# Fitting a minibinder to peptide deformylase

How can one small protein complement a site that mixes greasy side chains, exposed backbone and charges of both signs? That is the problem posed by peptide deformylase from Synechococcus sp. Our binder has 72 residues and meets it with an N-terminal loop and two helices, the first and third.

Target sequence: MARSFAQLARSAEKSSSSIAVPKEPLETAPLDIHTLGDDALRGDARRIGKVDERVRDLARDMLRSMYTASGIGLAAPQVGVHQQLLVIDLDFETPSTPPLVLINPEITTCSASVDTYEEGCLSIPGVYLDVVRPTAIQLSFRDEMGRPRTMKADGLMARCIQHEMDHLRGVLFVDRVTDAGGLKKELKDHGFLATDVRPITP

Starting binder: MIFRSFEALVKRLVADNARFLEEALKEAGFEVFLRKIEKINRKVKNGEPLTREEIDDFREIVEYIYFVLKSR

In silico complex, binder last:
């Protein structure tokens, strides 16, 4: 079960990875991160047909931008690229551990059990609100070399993957917040509009 | 995705992984790290804040476990 560093490391050792980048923050991130209200965050991302060096360069730029912003996950739509590419690193302050790159990800099963946990998004700075999600998932994806992979995840890894995969469909975590009063207050307090939220209906 | 603070992230990672880390450290026989992670886990369960030293200890434990597992 992929949960963090130790389980990820054992899985990653089956294949060598050249995607790693320095985790120290840069003075200037290579990519700008779009914020709530920008239409770039809304819409379906396109599948990636060929996983080549251009895709890997994008993943490296996304990782450097994510680390510079102290994020643990980032999706390509957040940097204005409408492709099905995610980067995740739950161990971002541990220099030697590899990141996770997910290309064309698809959740194949999710648990009936759910939990509630506070989420934040690099596209909605300063806003942290509770979101309900399945506690465990199974997914398929391509890695940064285009190799087909499957993964079972729970805990924070499962939550992060689901959070980032939502971006590929133009869904933001605030769309899933059920506490309408808390949502409106937190958005207003940080300069965002509740009218930019697109609530998910049951 | 981003956490409110690095301490908040560490607390979540500890909550998710303490059992795994304790089992791995017991198998490796590294008693100092085992005692450190047991203390950190207790503080997280009790809602107590972590010190900078404890946060640094957690990072060292993660690197050690990653190295041990990678070497197998």
């Amino acid at each position: 079960m992929a949960r963090s560093f130790a389980q990820l490391a054992r899985s990653a050792e089956k294949s060598s990875s050249s995607i790693a980048v320095p985790k120290e923050p840069l003075e200037t991130a290579p990519l700008d991160i779009h914020t709530l209200g920008d239409d770039a965050l809304r819409g379906d991302a396109r599948r990636i047909g060929k996983v080549d060096e251009r895709v890997r360069d994008l993943a490296r730029d996304m990782l450097r931008s994510m680390y510079t912003a102290s994020g643990i996950g980032l999706a390509a739509p957040q940097v204005g690229v409408h492709q099905q590419l995610l980067v995740i690193d739950l161990d971002f302050e541990t220099p030697s551990t590899p990141p996770l790159v997910l290309i064309n990800p698809e959740i194949t099963t999710c648990s009936a059990s759910v939990d509630t946990y506070e989420e934040g998004c690099l596209s909605i700075p300063g806003v942290y609100l509770d979101v309900v999600r399945p506690t465990a998932i199974q997914l398929s994806f391509r890695d940064e070399m285009g190799r087909p992979r499957t993964m079972k995840a729970d805990g924070l890894m499962a939550r992060c993957i689901q959070h980032e995969m939502d971006h590929l469909r133009g869904v933001l975590f605030v769309d899933r917040v059920t506490d309408a009063g808390g949502l409106k207050k937190e958005l207003k307090d940080h300069g965002f509009l509740a009218t930019d939220v697109r609530p998910i209906t049951p | 995705m981003i956490f409110r603070s690095f301490e908040a992230l560490v607390k979540r990672l500890v909550a998710d992984n303490a059992r795994f880390l304790e089992e791995a450290l017991k198998e490796a026989g590294f008693e100092v790290f085992l005692r450190k992670i047991e203390k950190i886990n207790r503080k997280v369960k009790n809602g107590e804040p972590l010190t900078r030293e404890e946060i640094d200890d957690f990072r060292e434990i993660v690197e050690y476990i990653y190295f041990v597992l990678k070497s197998r």

Each round applies one or more swaps to the parent sequence, the best design so far. All structures and outcomes come from computation, with no experimental measurement.

## Round 1

Problem: In binder helix 1, R12 lies against target Y117 and L156, near the like-charged R159, and L13 touches target L90. In helix 3, E63 meets target T94. What does R12→F/L13→Y/E63→L do?

Solution: It is far inferior by the score. F12 packs against target R159 and L63 keeps its contact, but Y13 leaves target L90, and binder L9 loses target I72. The rings may unsettle helix 1, outweighing any relief from charge repulsion.

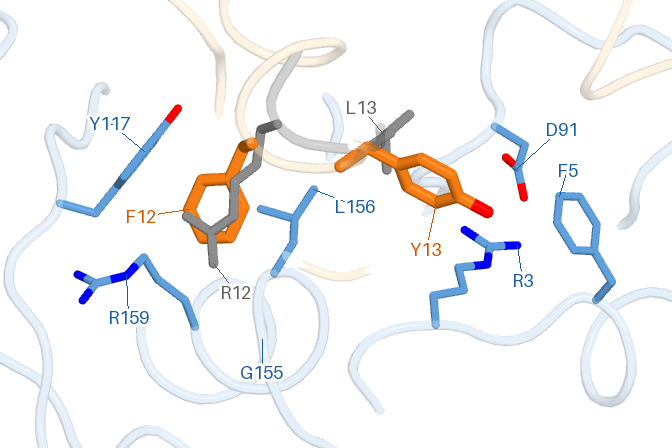
R12→F/L13→Y near target F5, Y117, L156 and R159, with old side chains gray, new ones orange and target residues blue. The close-ups each come from a single predicted structure, whose polar contacts are dashed; the discussion ignores those that don't recur across predictions.

## Round 2

Problem: I2, in the binder's loop, touches target S70, G71 and G120 through L122, while R12 leans on target Y117 and L156. How does I2→V/R12→F fare?

Solution: The pair is predicted to be strongly deleterious. V2 retains most contacts, but the pose shifts, and binder F3, L9 and L13 lose target Y117, I72 and L90, respectively. Suspicion falls on R12→F, shared with round 1, though neither round isolates it.

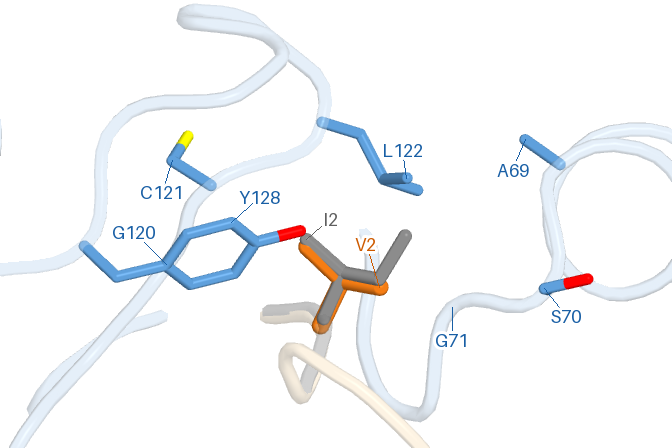
I2→V beside target S70, G71, G120, C121 and L122.

## Round 3

Problem: Binder F6, early in helix 1, touches target F92 and E93. L21 in helix 1 and V62 in helix 3 both meet target F5. What follows from F6→R/L21→I/V62→A?

Solution: The variant is slightly superior by the score and becomes the parent sequence. R6 takes over the salt bridge to target E93 from binder R59, while I21, A62 and now I65 touch target F5. A positive side chain plausibly suits this acidic spot, but the swaps share the credit.

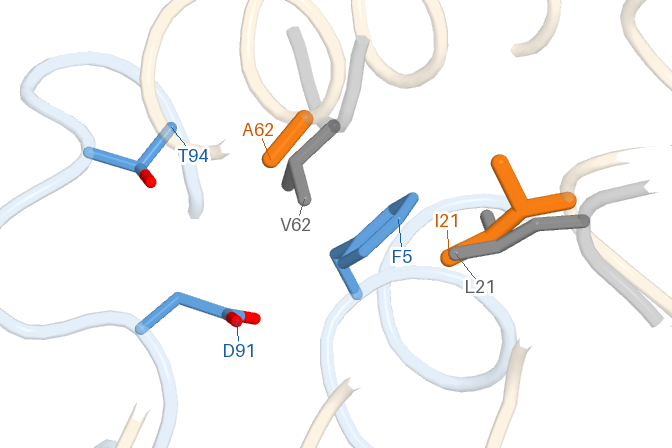
V62→A and L21→I with target F5, D91 and T94.

## Round 4

Problem: Binder I2 nestles among the target's loops, E27 in helix 1 has no lasting contact, and E63 now hydrogen-bonds to target S96. What comes of I2→N/E27→S/E63→D?

Solution: It is inferior by the score. N2 adds hydrogen bonds to target Y128 and the C121 backbone, and D63 still bonds to target S96, but binder I21 and I65 lose target F5. The new polar bonds may not repay the lost packing.

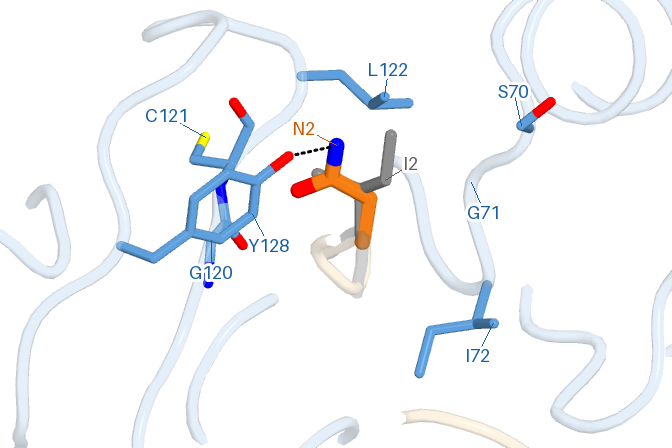
I2→N among target G120, C121, L122 and Y128.

## Round 5

Problem: Binder I2 sits between target S70 and L122, its loop neighbour F3 covers target I72, Y117 and L156, and A62 touches target F5. How does I2→K/F3→M/A62→V compare?

Solution: The set is predicted to be beneficial and is carried forward. K2 adds a hydrogen bond to the backbone of target A69, while M3 and the restored V62 keep their predecessors' partners. Lysine's reach, methionine's flexibility or valine's extra bulk could each contribute.

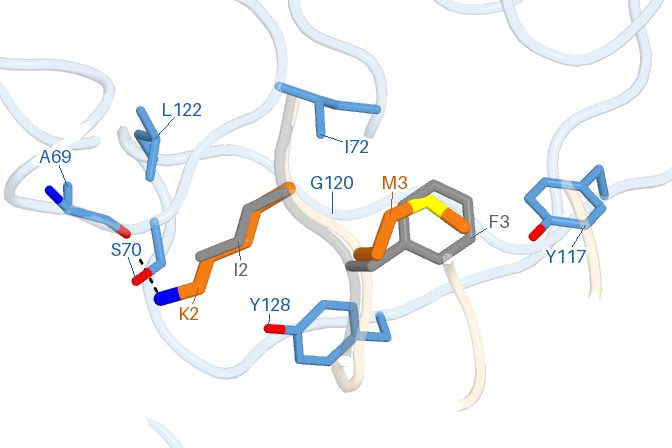
I2→K/F3→M with target A69, S70, I72, Y117 and L122.

## Round 6

Problem: Binder M1 fills a pocket lined by target I72, E119, R159, C160 and H163. R4, also in the loop, pairs with target E118, and Y66 in helix 3 covers target S96 through P98. What happens with M1→N/R4→N/Y66→V?

Solution: The result is far inferior by the score, and the binder cannot be placed reliably. Removing a greasy anchor, a salt bridge and a broad ring together probably costs too much.

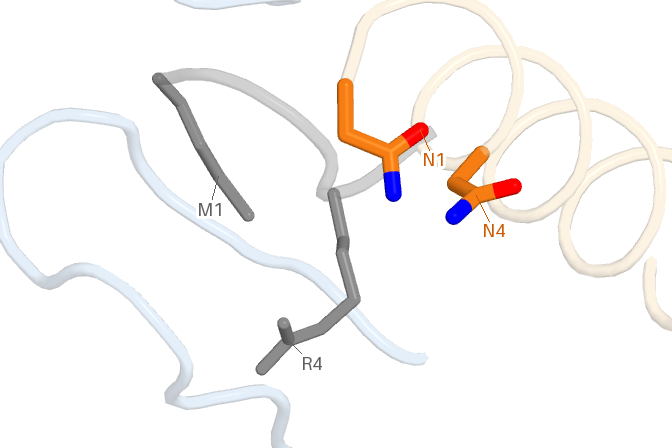
M1→N/R4→N, with the old binder laid onto the new pose.

## Round 7

Problem: Binder K2 bonds to target A69, L9 in helix 1 rests on target I72 and F92, and V62 meets target F5. What is the effect of K2→S/L9→E/V62→W?

Solution: These swaps are predicted to be strongly deleterious, leaving no trustworthy pose to inspect. Placing glutamate's charge between hydrophobic residues is a plausible cause, although the short serine or bulky tryptophan may also matter.

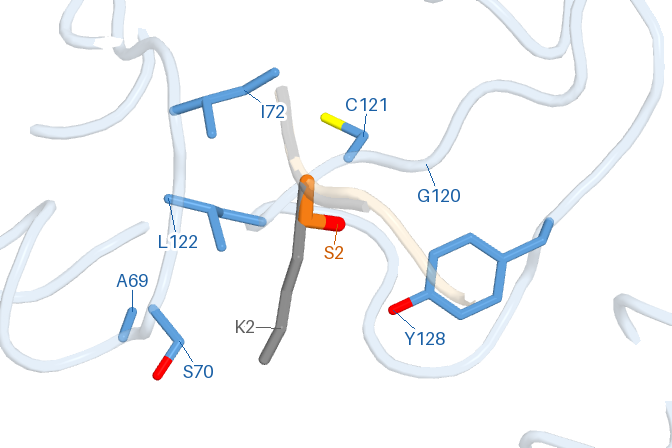
K2→S with target A69, S70, G120 and L122.

## Round 8

Problem: Besides filling its pocket, binder M1 uses its backbone to hydrogen-bond with target I72, G73 and E164. What does M1→V do alone?

Solution: It is predicted to be neutral, and the parent sequence keeps methionine. V1 no longer reaches target E119 or R159, but preserves the backbone bonds and still touches target I72, C160 and H163. A shorter hydrophobic side chain apparently suffices.

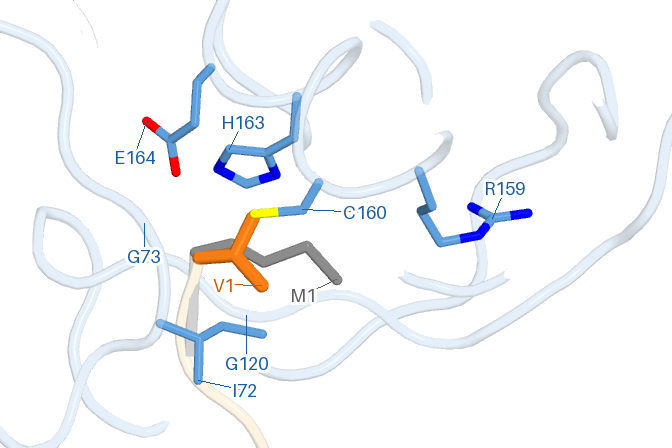
M1→V amid target I72, G73, C160, H163 and E164.

## Round 9

Problem: Binder F67, in helix 3, lies against target S96. How does F67→N affect the design?

Solution: The two are about level by the score, so F67 stays. N67 only grazes target S96, suggesting that the ring's contact with this small polar residue contributes little.

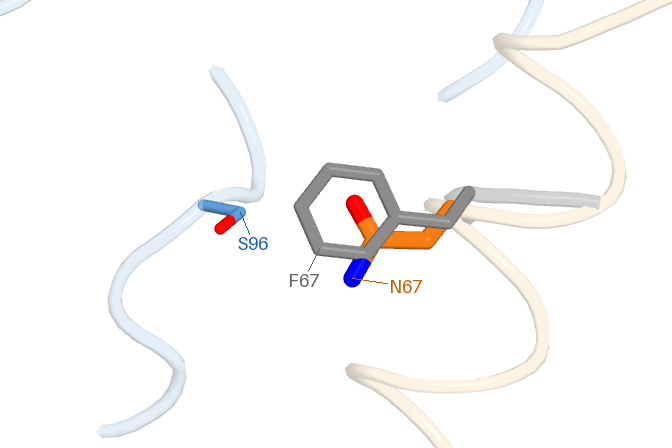
F67→N next to target S96.

## Round 10

Problem: In binder helix 1, L9 touches target I72 and F92, and F20 touches target A6. Binder E63 bonds to target S96. Where does L9→F/F20→I/E63→S land?

Solution: It is far inferior by the score. F9 additionally reaches target L90 and L156, I20 moves to target R3 and S4, and S63 bonds to target T94 instead. Meanwhile, binder M3, R6 and L13 lose packing against target Y117, E93 and L90, respectively. The larger ring may gain its contacts by displacing its neighbours.

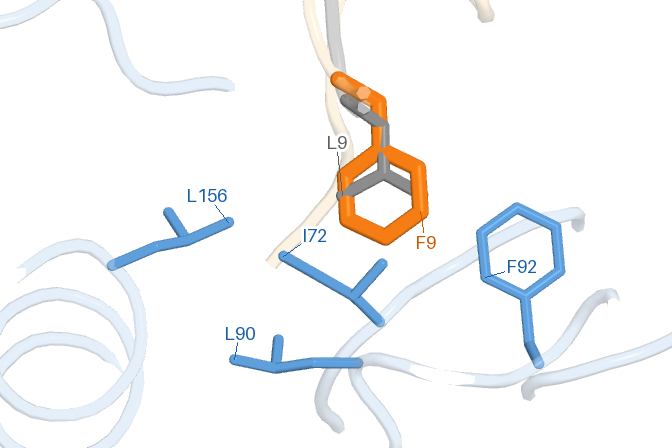
L9→F among target I72, L90, F92 and L156.

## Round 11

Problem: Binder M1 occupies its pocket, while L9 and L13 cover the patch formed by target I72, L90 and F92. What does M1→Y/L9→F/L13→W bring?

Solution: The trio is predicted to be strongly deleterious. Y1 keeps the pocket contacts and adds a bond to the backbone of target E118. However, F9 loses target I72, and W13 trades target L90 for F5. As in rounds 1 and 10, rings may fit this face of helix 1 poorly.

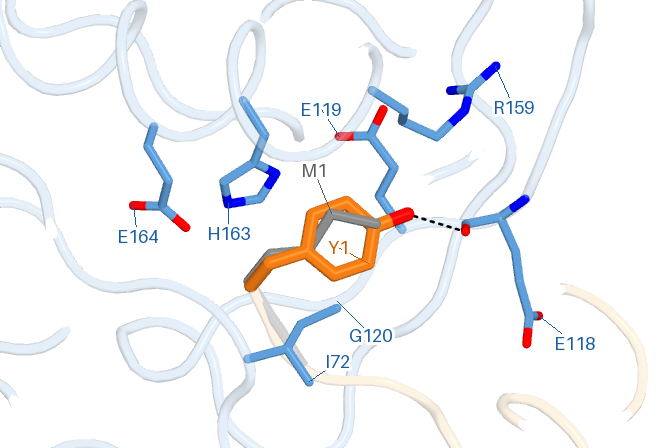
M1→Y surrounded by target I72, E118, E119, R159 and H163.

## Round 12

Problem: Binder M3 spans target I72, Y117 and L156, whereas I21 and I65, on helices 1 and 3, currently lack steady partners. How does M3→W/I21→F/I65→W perform?

Solution: By the score, it is inferior. F21 and W65 both reach target F5, but binder V62 loses it, and W3 retains only target L156. Tryptophan may be too bulky for position 3, while the other rings may crowd out the valine.

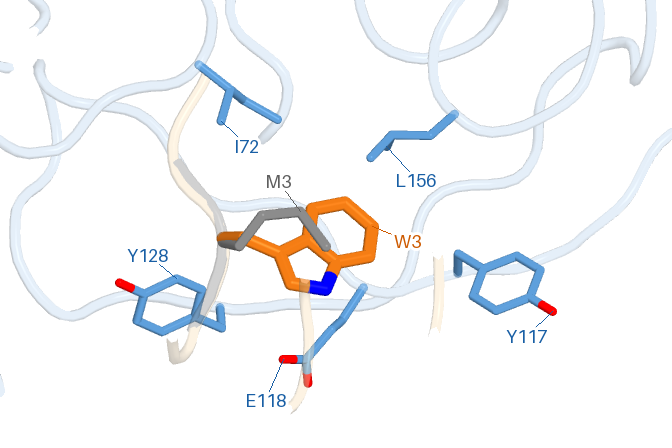
M3→W with target I72, Y117 and L156.

## Round 13

Problem: Binder R4 engages target E118 and Y128, R12 rests on target Y117 and L156, and F20 meets target A6. What results from R4→Y/R12→W/F20→D?

Solution: The variant is far inferior by the score, and its placement is uncertain. Likely burdens include the missing salt bridge and a new charge at a hydrophobic contact, but the three swaps cannot be separated.

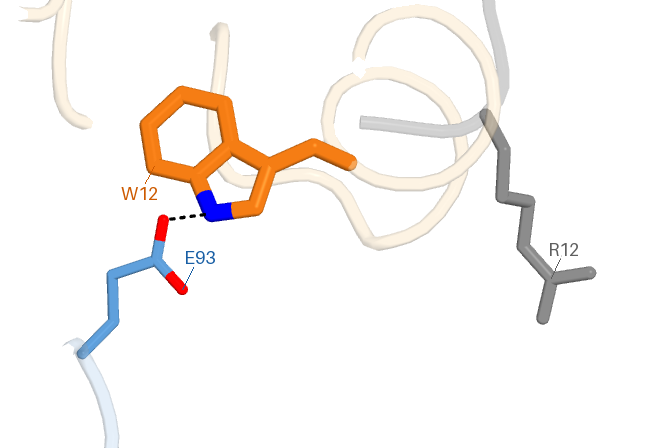
R12→W with target E93, the old binder laid onto the new pose.

## Round 14

Problem: Binder R59, in helix 3, touches target E93, whose salt bridge now goes to binder R6. What does R59→H change?

Solution: This swap is predicted to be slightly beneficial and joins the parent sequence. H59 hydrogen-bonds to target E93 and T94. The compact histidine seems better placed to bond with this loop than the long arginine.

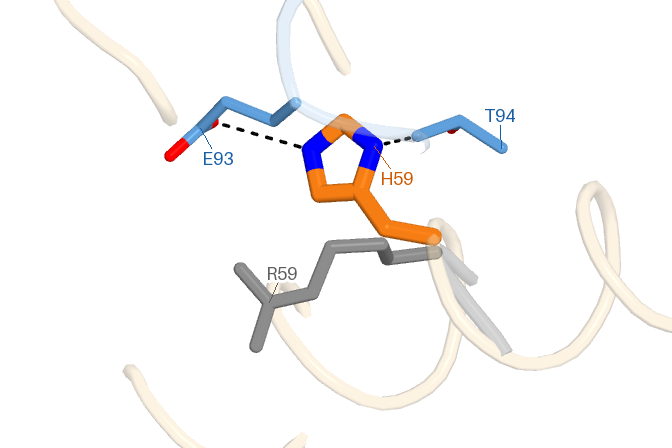
R59→H beside target E93 and T94.

## Round 15

Problem: Binder K2 bonds to target A69, H59 bonds to target E93 and T94, and F67 touches target S96. What about K2→V/H59→A/F67→Q?

Solution: The combination is predicted to be neutral and is not kept. The side-chain bonds at positions 2 and 59 vanish, but V2 packs against target G71 and G120 through L122, and Q67 bonds to target S96. Gains and losses may roughly cancel.

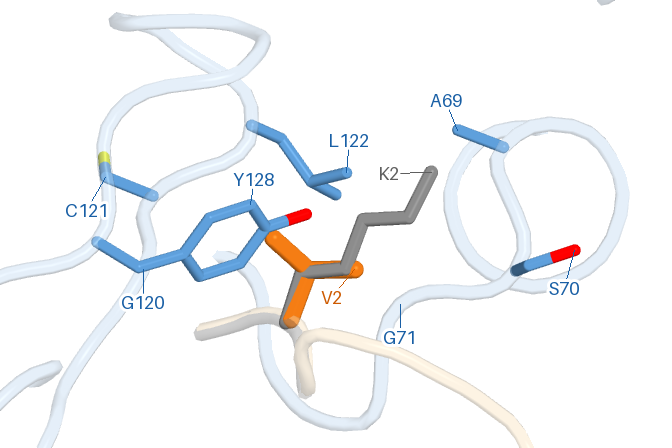
K2→V near target A69, G71, G120, C121 and L122.

## Round 16

Problem: In binder helix 3, F58 has no persistent partner, and I65 again touches target F5. How does F58→Y/I65→V turn out?

Solution: It is slightly superior by the score, and both swaps are kept. Y58 just brushes target D91, V65 stays on target F5, and binder Y66 exchanges target L8 for A9. These small shifts do not clearly explain the gain.

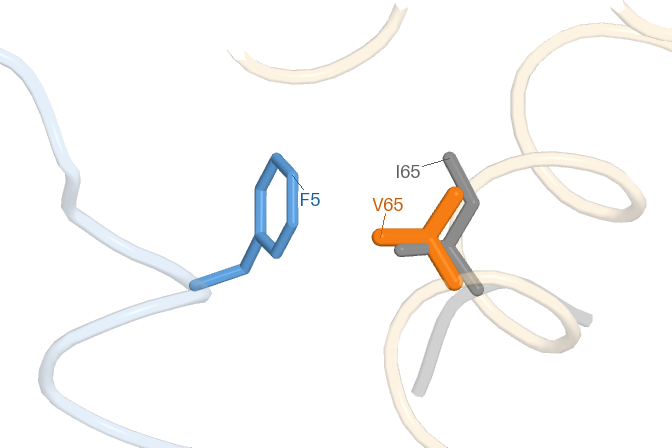
I65→V against target F5.

## What this target wants

The best design comes from round 16 and is far superior to the start by the score, with a confidently predicted interface. It carries I2→K/F3→M/F6→R/L21→I/F58→Y/R59→H/I65→V.

Final binder: MKMRSREALVKRLVADNARFIEEALKEAGFEVFLRKIEKINRKVKNGEPLTREEIDDYHEIVEYVYFVLKSR

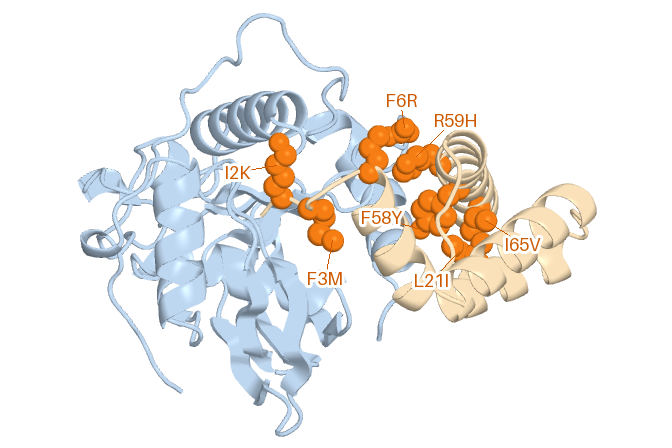
The final complex, with the target pale blue, the binder pale orange and side chains that differ from the start as orange spheres.

The predictions favor an N-terminal loop whose backbone bonds to target I72, G73, G120 and E164. Binder position 1 takes methionine or valine. Position 2 accommodates either a lysine reaching target A69 or a branched hydrophobic residue. Methionine at 3 spans a greasy patch, and arginine at 4 pairs with target E118.

On helix 1, the favored designs keep leucines at 9 and 13 against target I72, L90 and F92, along with binder R12 and F20. Modest hydrophobic side chains at 21, 62 and 65 surround target F5. Binder R6, H59 and E63 supply polar partners for the target loop from E93 to S96, with binder Y66 packing alongside, while position 67 is permissive.

The predictions disfavor rings at binder positions 9, 12 and 13, tryptophan at 3, acidic residues at 9 or 20, and loss of the R4 salt bridge. Each warning rests on combined swaps, so individual blame remains an inference. Together they suggest that an extra contact is worth little if making it dislodges the neighbours.